Scientist: This site on the Single Cache domain 2-containing protein from Paracoccaceae mixes oily side chains and prolines with charged groups and loop backbone. How does a binder cover the greasy parts without burying polar atoms that have no partner? We start from a 70-residue minibinder.

Target: MRAPHLTAFIVATAATVSPVAAPATDATAGDFGTRAEAVTLAEALMDRIDREGLQAGIDAVFDRAGPYAATRLGVNLFAGPVLIADNREPEMVAAPFDRTPDMTGEPAWPRIVEALGKGTDAELTWYHYDTQAPYDYRCVVRGASSIDALVMICR

Starting binder: PEELRKEMRELLEEYGATEDQIERILDILKDSELTPNRWENVIIAVDVFLEHKGGTPEEAVEKVREILGV

Modelled complex:
């Protein structure tokens, strides 16, 4: 004769949890921010370059009082394939991305150019800004309309 | 082309480059047969290398070779 098991339900008092509502069109956030944030910052930087010239864009990325110092996103500006401004890794400035492989072993520049042409994100594998472990960045890419310059913002 | 050579020379002089260093950089650029747009991109790259990375004019000679793959 099996004794009946008494199932005791422990009803925990429900803690108030406020779910964070994400925008319906941006389901892909990275460790450093959202795609929507990256698009906003990239378009603002591109607009500044188009109105004020490439040097104004360089100065904006390095401005410690500006929005590119306040974001955790990786903000990159290129003249041709050469990195000319970087908010998170300024020591990478002057690196030729057409000759410098990422952690996949291939130069990232063809992927960046392809992403620009298709209107998609570029994918790069590099050191995570905080942990230094390999991390798969997703990058919004925008071209400046009047010059051979490219904005890339990575999450 | 003559305006772009002058622009590069003036940039390098601002950062204390010697005449030998300037001539070496300008010879690399001349020998590479760059379009005016690519010349301007290299000038910008050298400027940011000297200003924001803290490079020296001697290091800029090798940086230009790296950028151009020569």
């Amino acid at each position: 004769m099996r004794a009946p098991h008494l199932t005791a339900f422990i009803v925990a008092t429900a803690a108030t949890v406020s779910p964070v509502a994400a925008p319906a069109t941006d389901a892909t956030a990275g460790d450093f921010g959202t795609r929507a944030e990256a698009v906003t910052l990239a378009e603002a930087l591109m607009d500044r370059i188009d109105r004020e010239g490439l040097q104004a864009g360089i100065d904006a990325v390095f401005d410690r009082a500006g929005p590119y110092a306040a974001t955790r996103l990786g903000v990159n500006l290129f003249a041709g394939p050469v990195l000319i401004a970087d908010n998170r890794e300024p020591e990478m400035v002057a690196a030729p991305f057409d000759r410098t492989p990422d952690m996949t072993g291939e130069p990232a520049w063809p992927r960046i150019v392809e992403a620009l042409g298709k209107g998609t994100d570029a994918e790069l594998t590099w050191y995570h800004y905080d942990t230094q472990a390999p991390y798969d960045y997703r990058c919004v890419v925008r071209g400046a309309s009047s010059i051979d310059a490219l904005v890339m913002i990575c999450r | 082309p003559e305006e772009l050579r002058k622009e590069m020379r003036e940039l390098l002089e601002e950062y204390g480059a010697t005449e030998d260093q300037i001539e070496r950089i300008l010879d690399i650029l001349k020998d590479s047969e760059l379009t005016p747009n690519r010349w301007e991109n290299v000038i910008i790259a050298v400027d940011v290398f000297l200003e924001h990375k803290g490079g020296t004019p001697e290091e800029a000679v090798e940086k230009v070779r790296e950028i151009l793959g020569v």

Colleague: Its third and fourth helices face the site. Every structure and binding effect here is a computer prediction, with nothing measured. We compare each mutant with the template, the best design so far.

Scientist: What about phenylalanine in place of Ala45, which rests on target Val82, with tryptophan in place of Glu66, which lies against target Pro96?

Colleague: Computed binding goes down sharply, and no reliable bound arrangement emerges. Two bulky rings may overcrowd the interface, though either could be responsible.

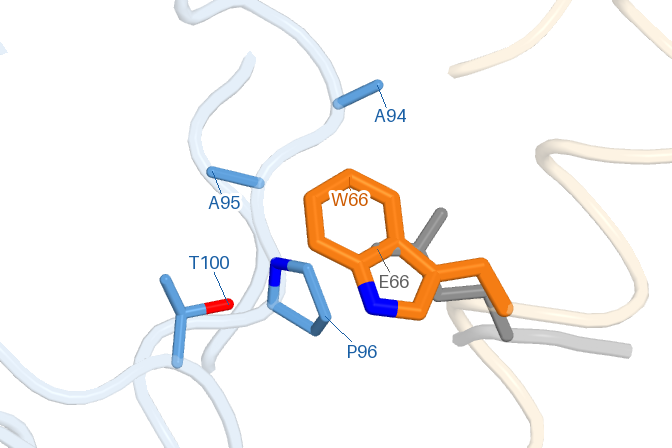
Tryptophan in place of Glu66 near target Ala94, Pro96 and Thr100, with the old side chain gray, the new one orange and target residues blue. The close-ups each come from a single predicted structure, whose polar contacts are dashed; the discussion ignores those that don't recur across predictions.

Scientist: Take proline in place of Asp47, in the third helix, and alanine in place of loop residue Gly69. The originals only graze target Gln55 and Arg99, respectively.

Colleague: Computed binding goes down a long way, leaving the binder's placement uncertain. Proline lacks the backbone hydrogen a helix needs, so it is the likelier culprit.

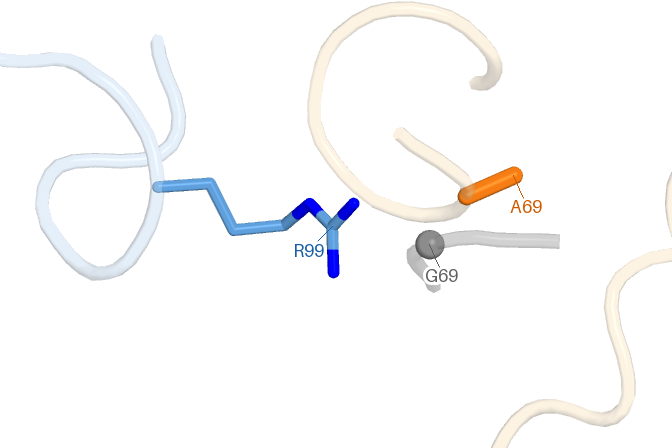
Alanine in place of Gly69, beside target Arg99.

Scientist: And aspartate in place of Glu51, which has no lasting target contact, plus alanine in place of Lys53, a loop residue against target Glu91?

Colleague: Computed binding goes up, and this becomes the template. Ala53 still meets Glu91, Asp51 has no regular partner, and binder Ala45 eases away from target Val82. The contacts don't explain the gain, although a short side chain at 53 may cost less to immobilize than lysine.

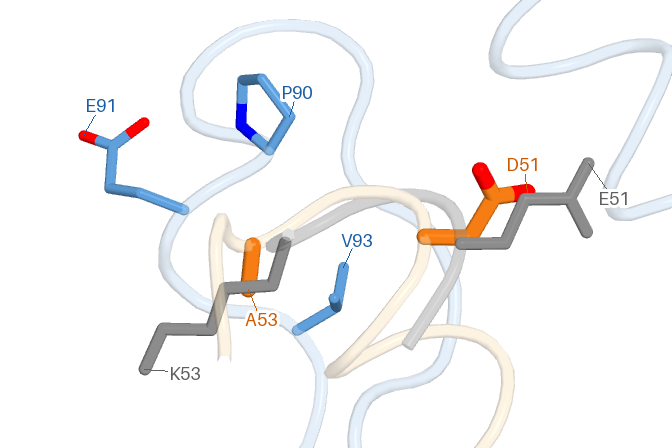
Alanine in place of Lys53 and aspartate in place of Glu51, with target Pro90, Glu91 and Val93.

Scientist: Binder Val48 nestles among target Ile58, Ile84 and Val93. What happens with leucine in place of Val48 and phenylalanine in place of Glu66, the neighbor of target Pro96?

Colleague: Computed binding goes down heavily, with no trustworthy pose. Leucine is oily too, but it reaches farther and may not fit a hollow that valine already fills.

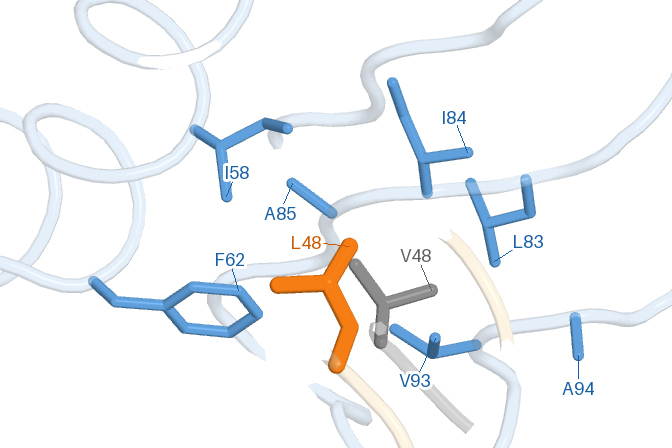
Leucine in place of Val48, among target Ile58, Phe62, Ile84 and Val93.

Scientist: Consider glutamate in place of Arg38 and methionine in place of Asn41, both in the third helix. Arg38 has no stable partner on the target, while Asn41 touches target Ala79 and hydrogen-bonds to target Asp148.

Colleague: Here computed binding goes up, so both edits join Asp51 and Ala53 in the template. Met41 gives up the hydrogen bond but spans Ala79 and target Val82. Its flexible, nonpolar chain plausibly suits those strand residues. Glu38 makes no steady contact, yet its charge reversal could also contribute.

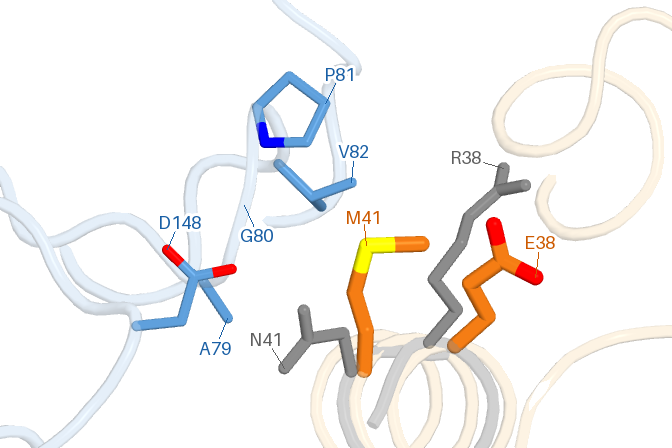
Methionine in place of Asn41 and glutamate in place of Arg38, with target Ala79, Val82 and Asp148.

Scientist: How about serine in place of Ala53, next to target Glu91, and phenylalanine in place of Leu68, whose backbone hydrogen-bonds to target Arg99?

Colleague: The result is that computed binding goes down steeply. Ser53 hydrogen-bonds to the backbone of target Pro90, but Phe68 only brushes Arg99. Binder Val48 also trades target Ile84 for Phe62, and binder Phe49 trades target Ala94 for Val93. One new polar bond apparently cannot pay for the disturbance.

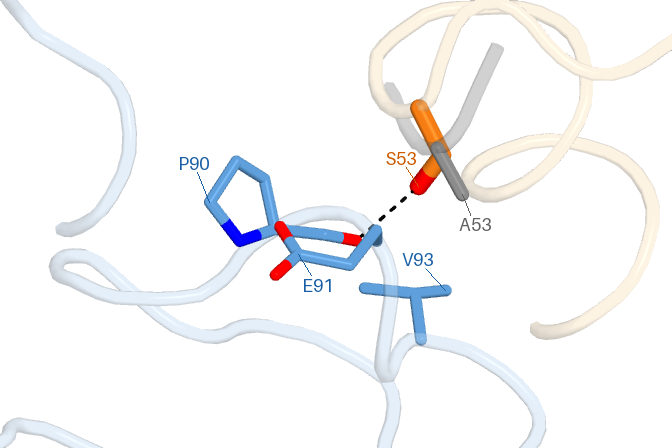
Serine in place of Ala53, near target Pro90, Glu91 and Val93.

Scientist: Suppose we put tryptophan in place of Met41, over target Ala79 and Val82, and phenylalanine in place of Glu66, by target Pro96.

Colleague: Computed binding goes down, though less drastically. Trp41 keeps Ala79 and reaches target Gly80 and Pro81, but leaves Val82. Phe66 touches Pro96 and target Arg99. The rigid tryptophan may fit the strand less well than methionine. Since Phe66 permits a bound pose here, Leu48 looks more suspect in the earlier pairing.

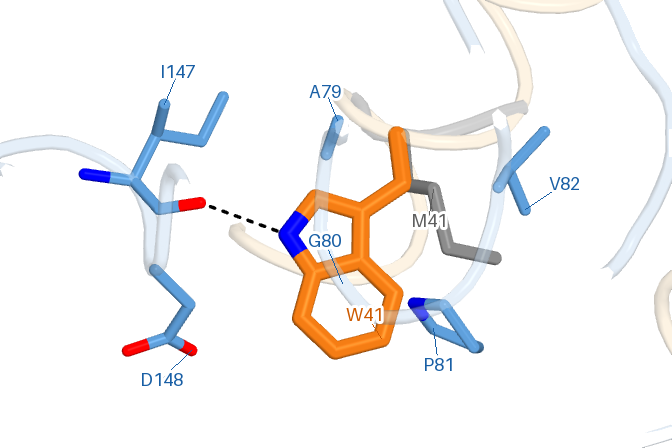
Tryptophan in place of Met41, with target Ala79, Gly80, Pro81 and Val82.

Scientist: What of proline in place of Ala53 and leucine in place of Glu66? The old residues contact target Glu91 and Pro96, respectively.

Colleague: By a wide margin, computed binding goes down. Leu66 stays on Pro96, but Pro53 has no lasting contact, and binder Val48 loses target Ile84. Proline may force the loop into an unsuitable shape.

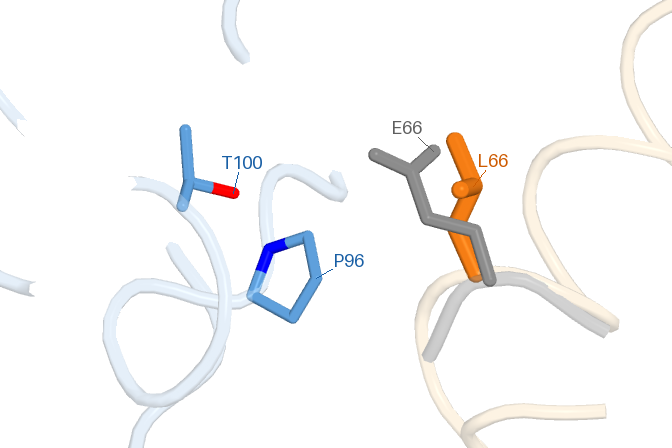
Leucine in place of Glu66, beside target Pro96 and Thr100.

Scientist: Ala45 now just skims target Val82 and Ala94, and Ala53 lies on target Glu91. What does valine in place of each do?

Colleague: Computed binding goes down markedly. Val45 meets Ala94, and Val53 meets target Pro90 and Val93. However, binder Val48, Phe49 and Leu68 lose target Ile84, Ala94 and Arg99, respectively. Although binder Glu66 picks up a backbone bond to Arg99, the added bulk seems to unseat neighboring contacts.

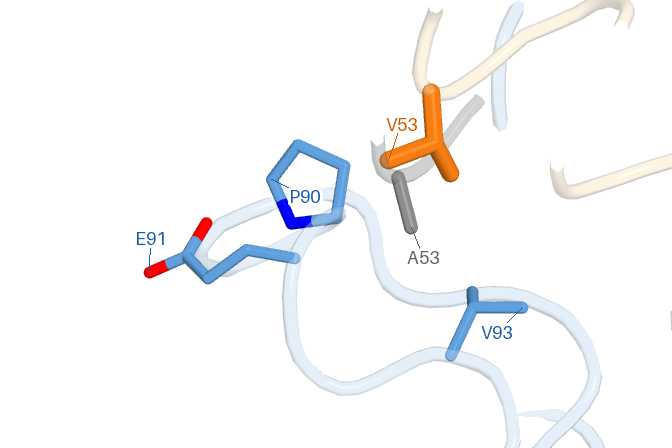
Valine in place of Ala53, with target Pro90, Glu91 and Val93.

Scientist: Now take asparagine in place of Met41, which covers target Ala79 and Val82, and arginine in place of His52, which leans on target Phe62.

Colleague: Computed binding stays about level, and the template stands. Asn41 leaves Val82 but regains target Asp148, as does binder Asn37. Arg52 keeps Phe62 and forms a salt bridge with target Asp59. Binder Val48 loses target Ile84, and Ala53 loses target Glu91. Polar gains may offset the lost packing.

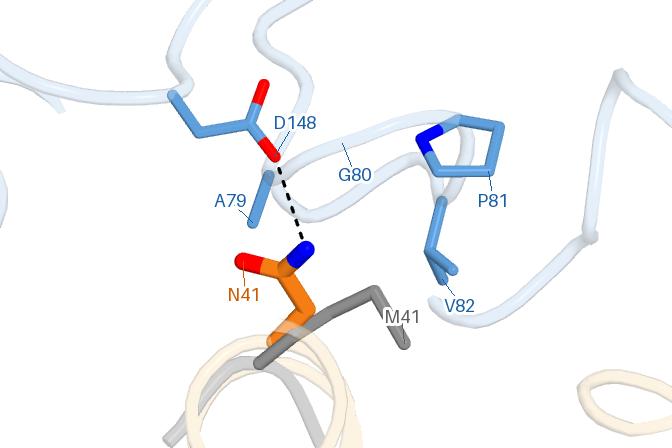
Asparagine in place of Met41, near target Ala79, Val82 and Asp148.

Scientist: And tyrosine in place of His52, again at target Phe62, with glutamate in place of Ile67? That isoleucine rests on target Val82, and its backbone bonds to target Arg99.

Colleague: Computed binding goes down substantially, and the binder shifts. Tyr52 keeps Phe62 and hydrogen-bonds to target Asp59, while Glu67 loses both old partners and lands on target Ala94. A charge is probably unwelcome beside Val82, where it would shed water without compensation.

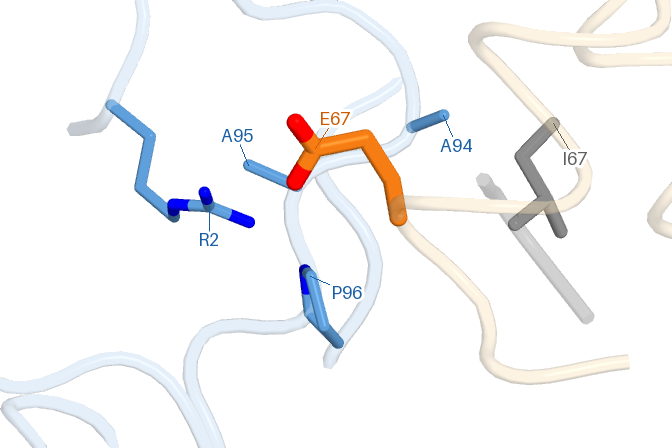
Glutamate in place of Ile67, near target Ala94, Ala95 and Pro96, with the old binder overlaid on the new pose.

Scientist: At the binder's tail, Leu68 bonds to target Arg99 through its backbone, and Gly69 scarcely reaches that arginine. What about phenylalanine in place of Leu68 and aspartate in place of Gly69?

Colleague: Computed binding goes down a great deal. Asp69 lies against Arg99 without a salt bridge, Phe68 has no consistent contact, and packing on target Ile84, Glu91 and Ala94 is rearranged or lost. Both mutants containing Phe68 lose its backbone bond, suggesting that the ring displaces the tail.

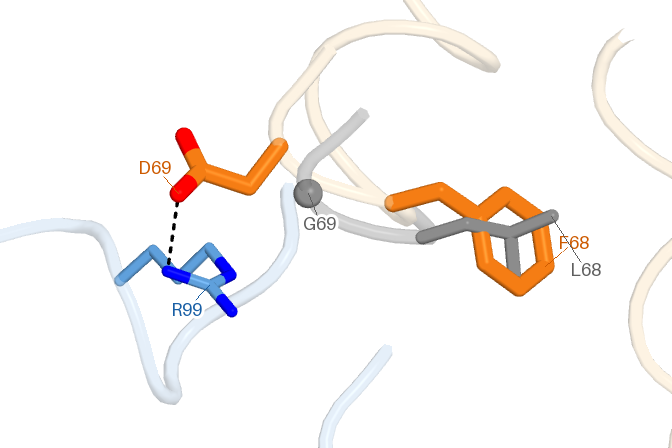
Aspartate in place of Gly69 and phenylalanine in place of Leu68, with target Arg99.

Scientist: Consider leucine in place of Ala45, lightly touching target Val82 and Ala94, and proline in place of Phe49, which covers Ala94.

Colleague: Computed binding goes down severely, and the model cannot place the binder with confidence. Proline removes an aromatic contact and probably distorts the third helix, while leucine may crowd position 45.

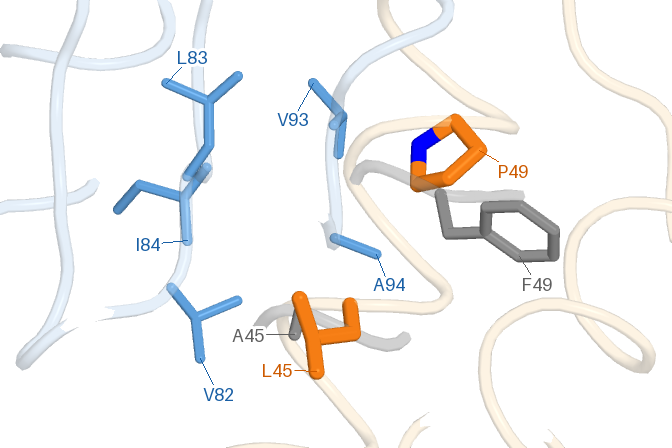
Leucine in place of Ala45 and proline in place of Phe49, with target Val82, Ile84, Val93 and Ala94.

Scientist: In the fourth helix, Lys63 touches target Ala94 and Glu66 touches target Pro96. How do asparagine in place of Lys63 and alanine in place of Glu66 fare?

Colleague: Computed binding goes down strongly, even though both contacts survive. Elsewhere, binder Val48 moves from target Ile84 to Phe62, and Leu68 loses its bond to target Arg99. Lysine and glutamate three residues apart can steady a helix, so removing them might loosen this one.

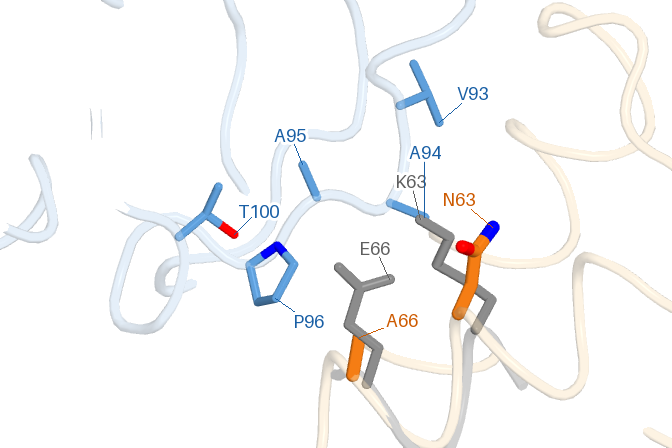
Alanine in place of Glu66 and asparagine in place of Lys63, near target Ala94, Pro96 and Thr100.

Scientist: What about leucine in place of Phe49, on target Ala94, together with lysine in place of Glu66, on target Pro96?

Colleague: Computed binding goes down dramatically, with no dependable pose. Leucine offers less surface than the ring, and lysine brings positive charge to the region of target Arg99. Either could matter.

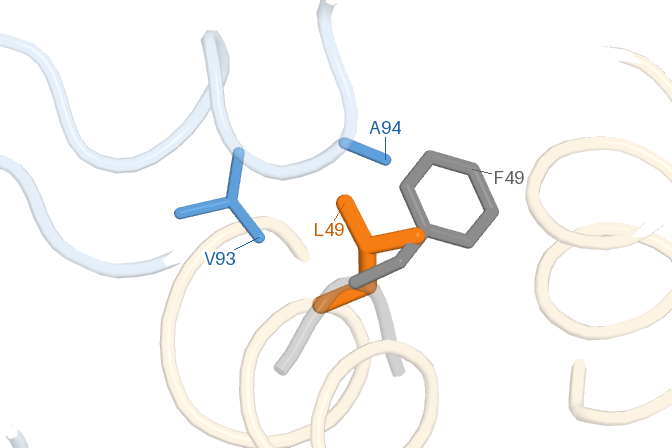
Leucine in place of Phe49, beside target Val93 and Ala94.

Scientist: And lysine in place of Glu66, off target Pro96, with arginine in place of Ile67, which contacts target Val82 and Arg99?

Colleague: Computed binding goes down considerably, and the binder settles differently. Lys66 has no regular partner. Arg67 keeps its backbone bond to Arg99 and hydrogen-bonds to the backbone of target Glu91, Met92 and Val93, but abandons Val82. Binder Val48 loses target Ile84, and Phe49 and Lys63 lose target Ala94. The new bonds seem a poor exchange for that packing.

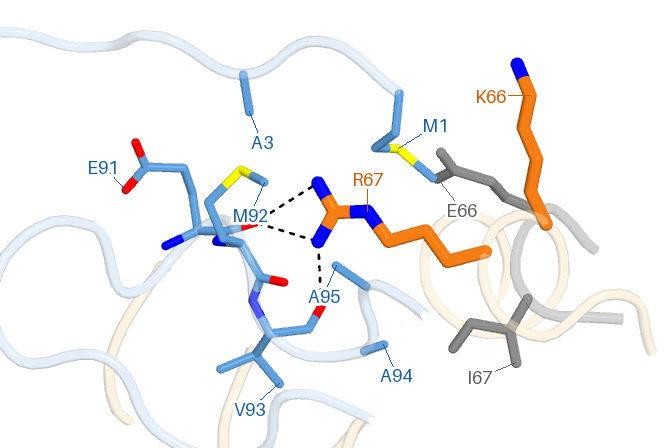
Arginine in place of Ile67 and lysine in place of Glu66, with target Glu91, Met92, Val93 and Ala94 and the old binder overlaid on the new pose.

Scientist: Which design comes out best overall?

Colleague: The template carrying Glu38, Met41, Asp51 and Ala53. Its computed binding exceeds the starting binder's, and its interface is modelled with confidence.

Final binder: PEELRKEMRELLEEYGATEDQIERILDILKDSELTPNEWEMVIIAVDVFLDHAGGTPEEAVEKVREILGV

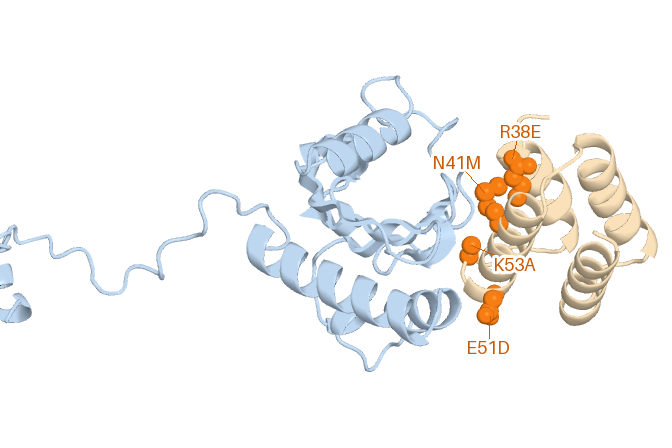
The whole final complex, with the target pale blue, the binder pale orange and side chains that differ from the start as orange spheres.

Scientist: So what does this target want from a binder?

Colleague: The predictions favor closely fitted nonpolar packing. On the binder's third helix, that means flexible Met41 over target Ala79 and Val82, Ile44 on target Ile84, and compact Val48 among target Ile58, Ile84 and Val93. The rings of Phe49 and His52 cover target Ala94 and Phe62, while alanine suits positions 45 and 53.

On the fourth helix, they favor keeping Lys63 by target Ala94, Glu66 by target Pro96 and oily Ile67 on target Val82, with the backbone at 67 and 68 bonded to target Arg99. They argue against proline in the third helix, extra bulk at 45, 48 or 68, charge at 67, and new hydrogen bonds that cost packing. Because the edits come in pairs, each single-position preference remains an inference.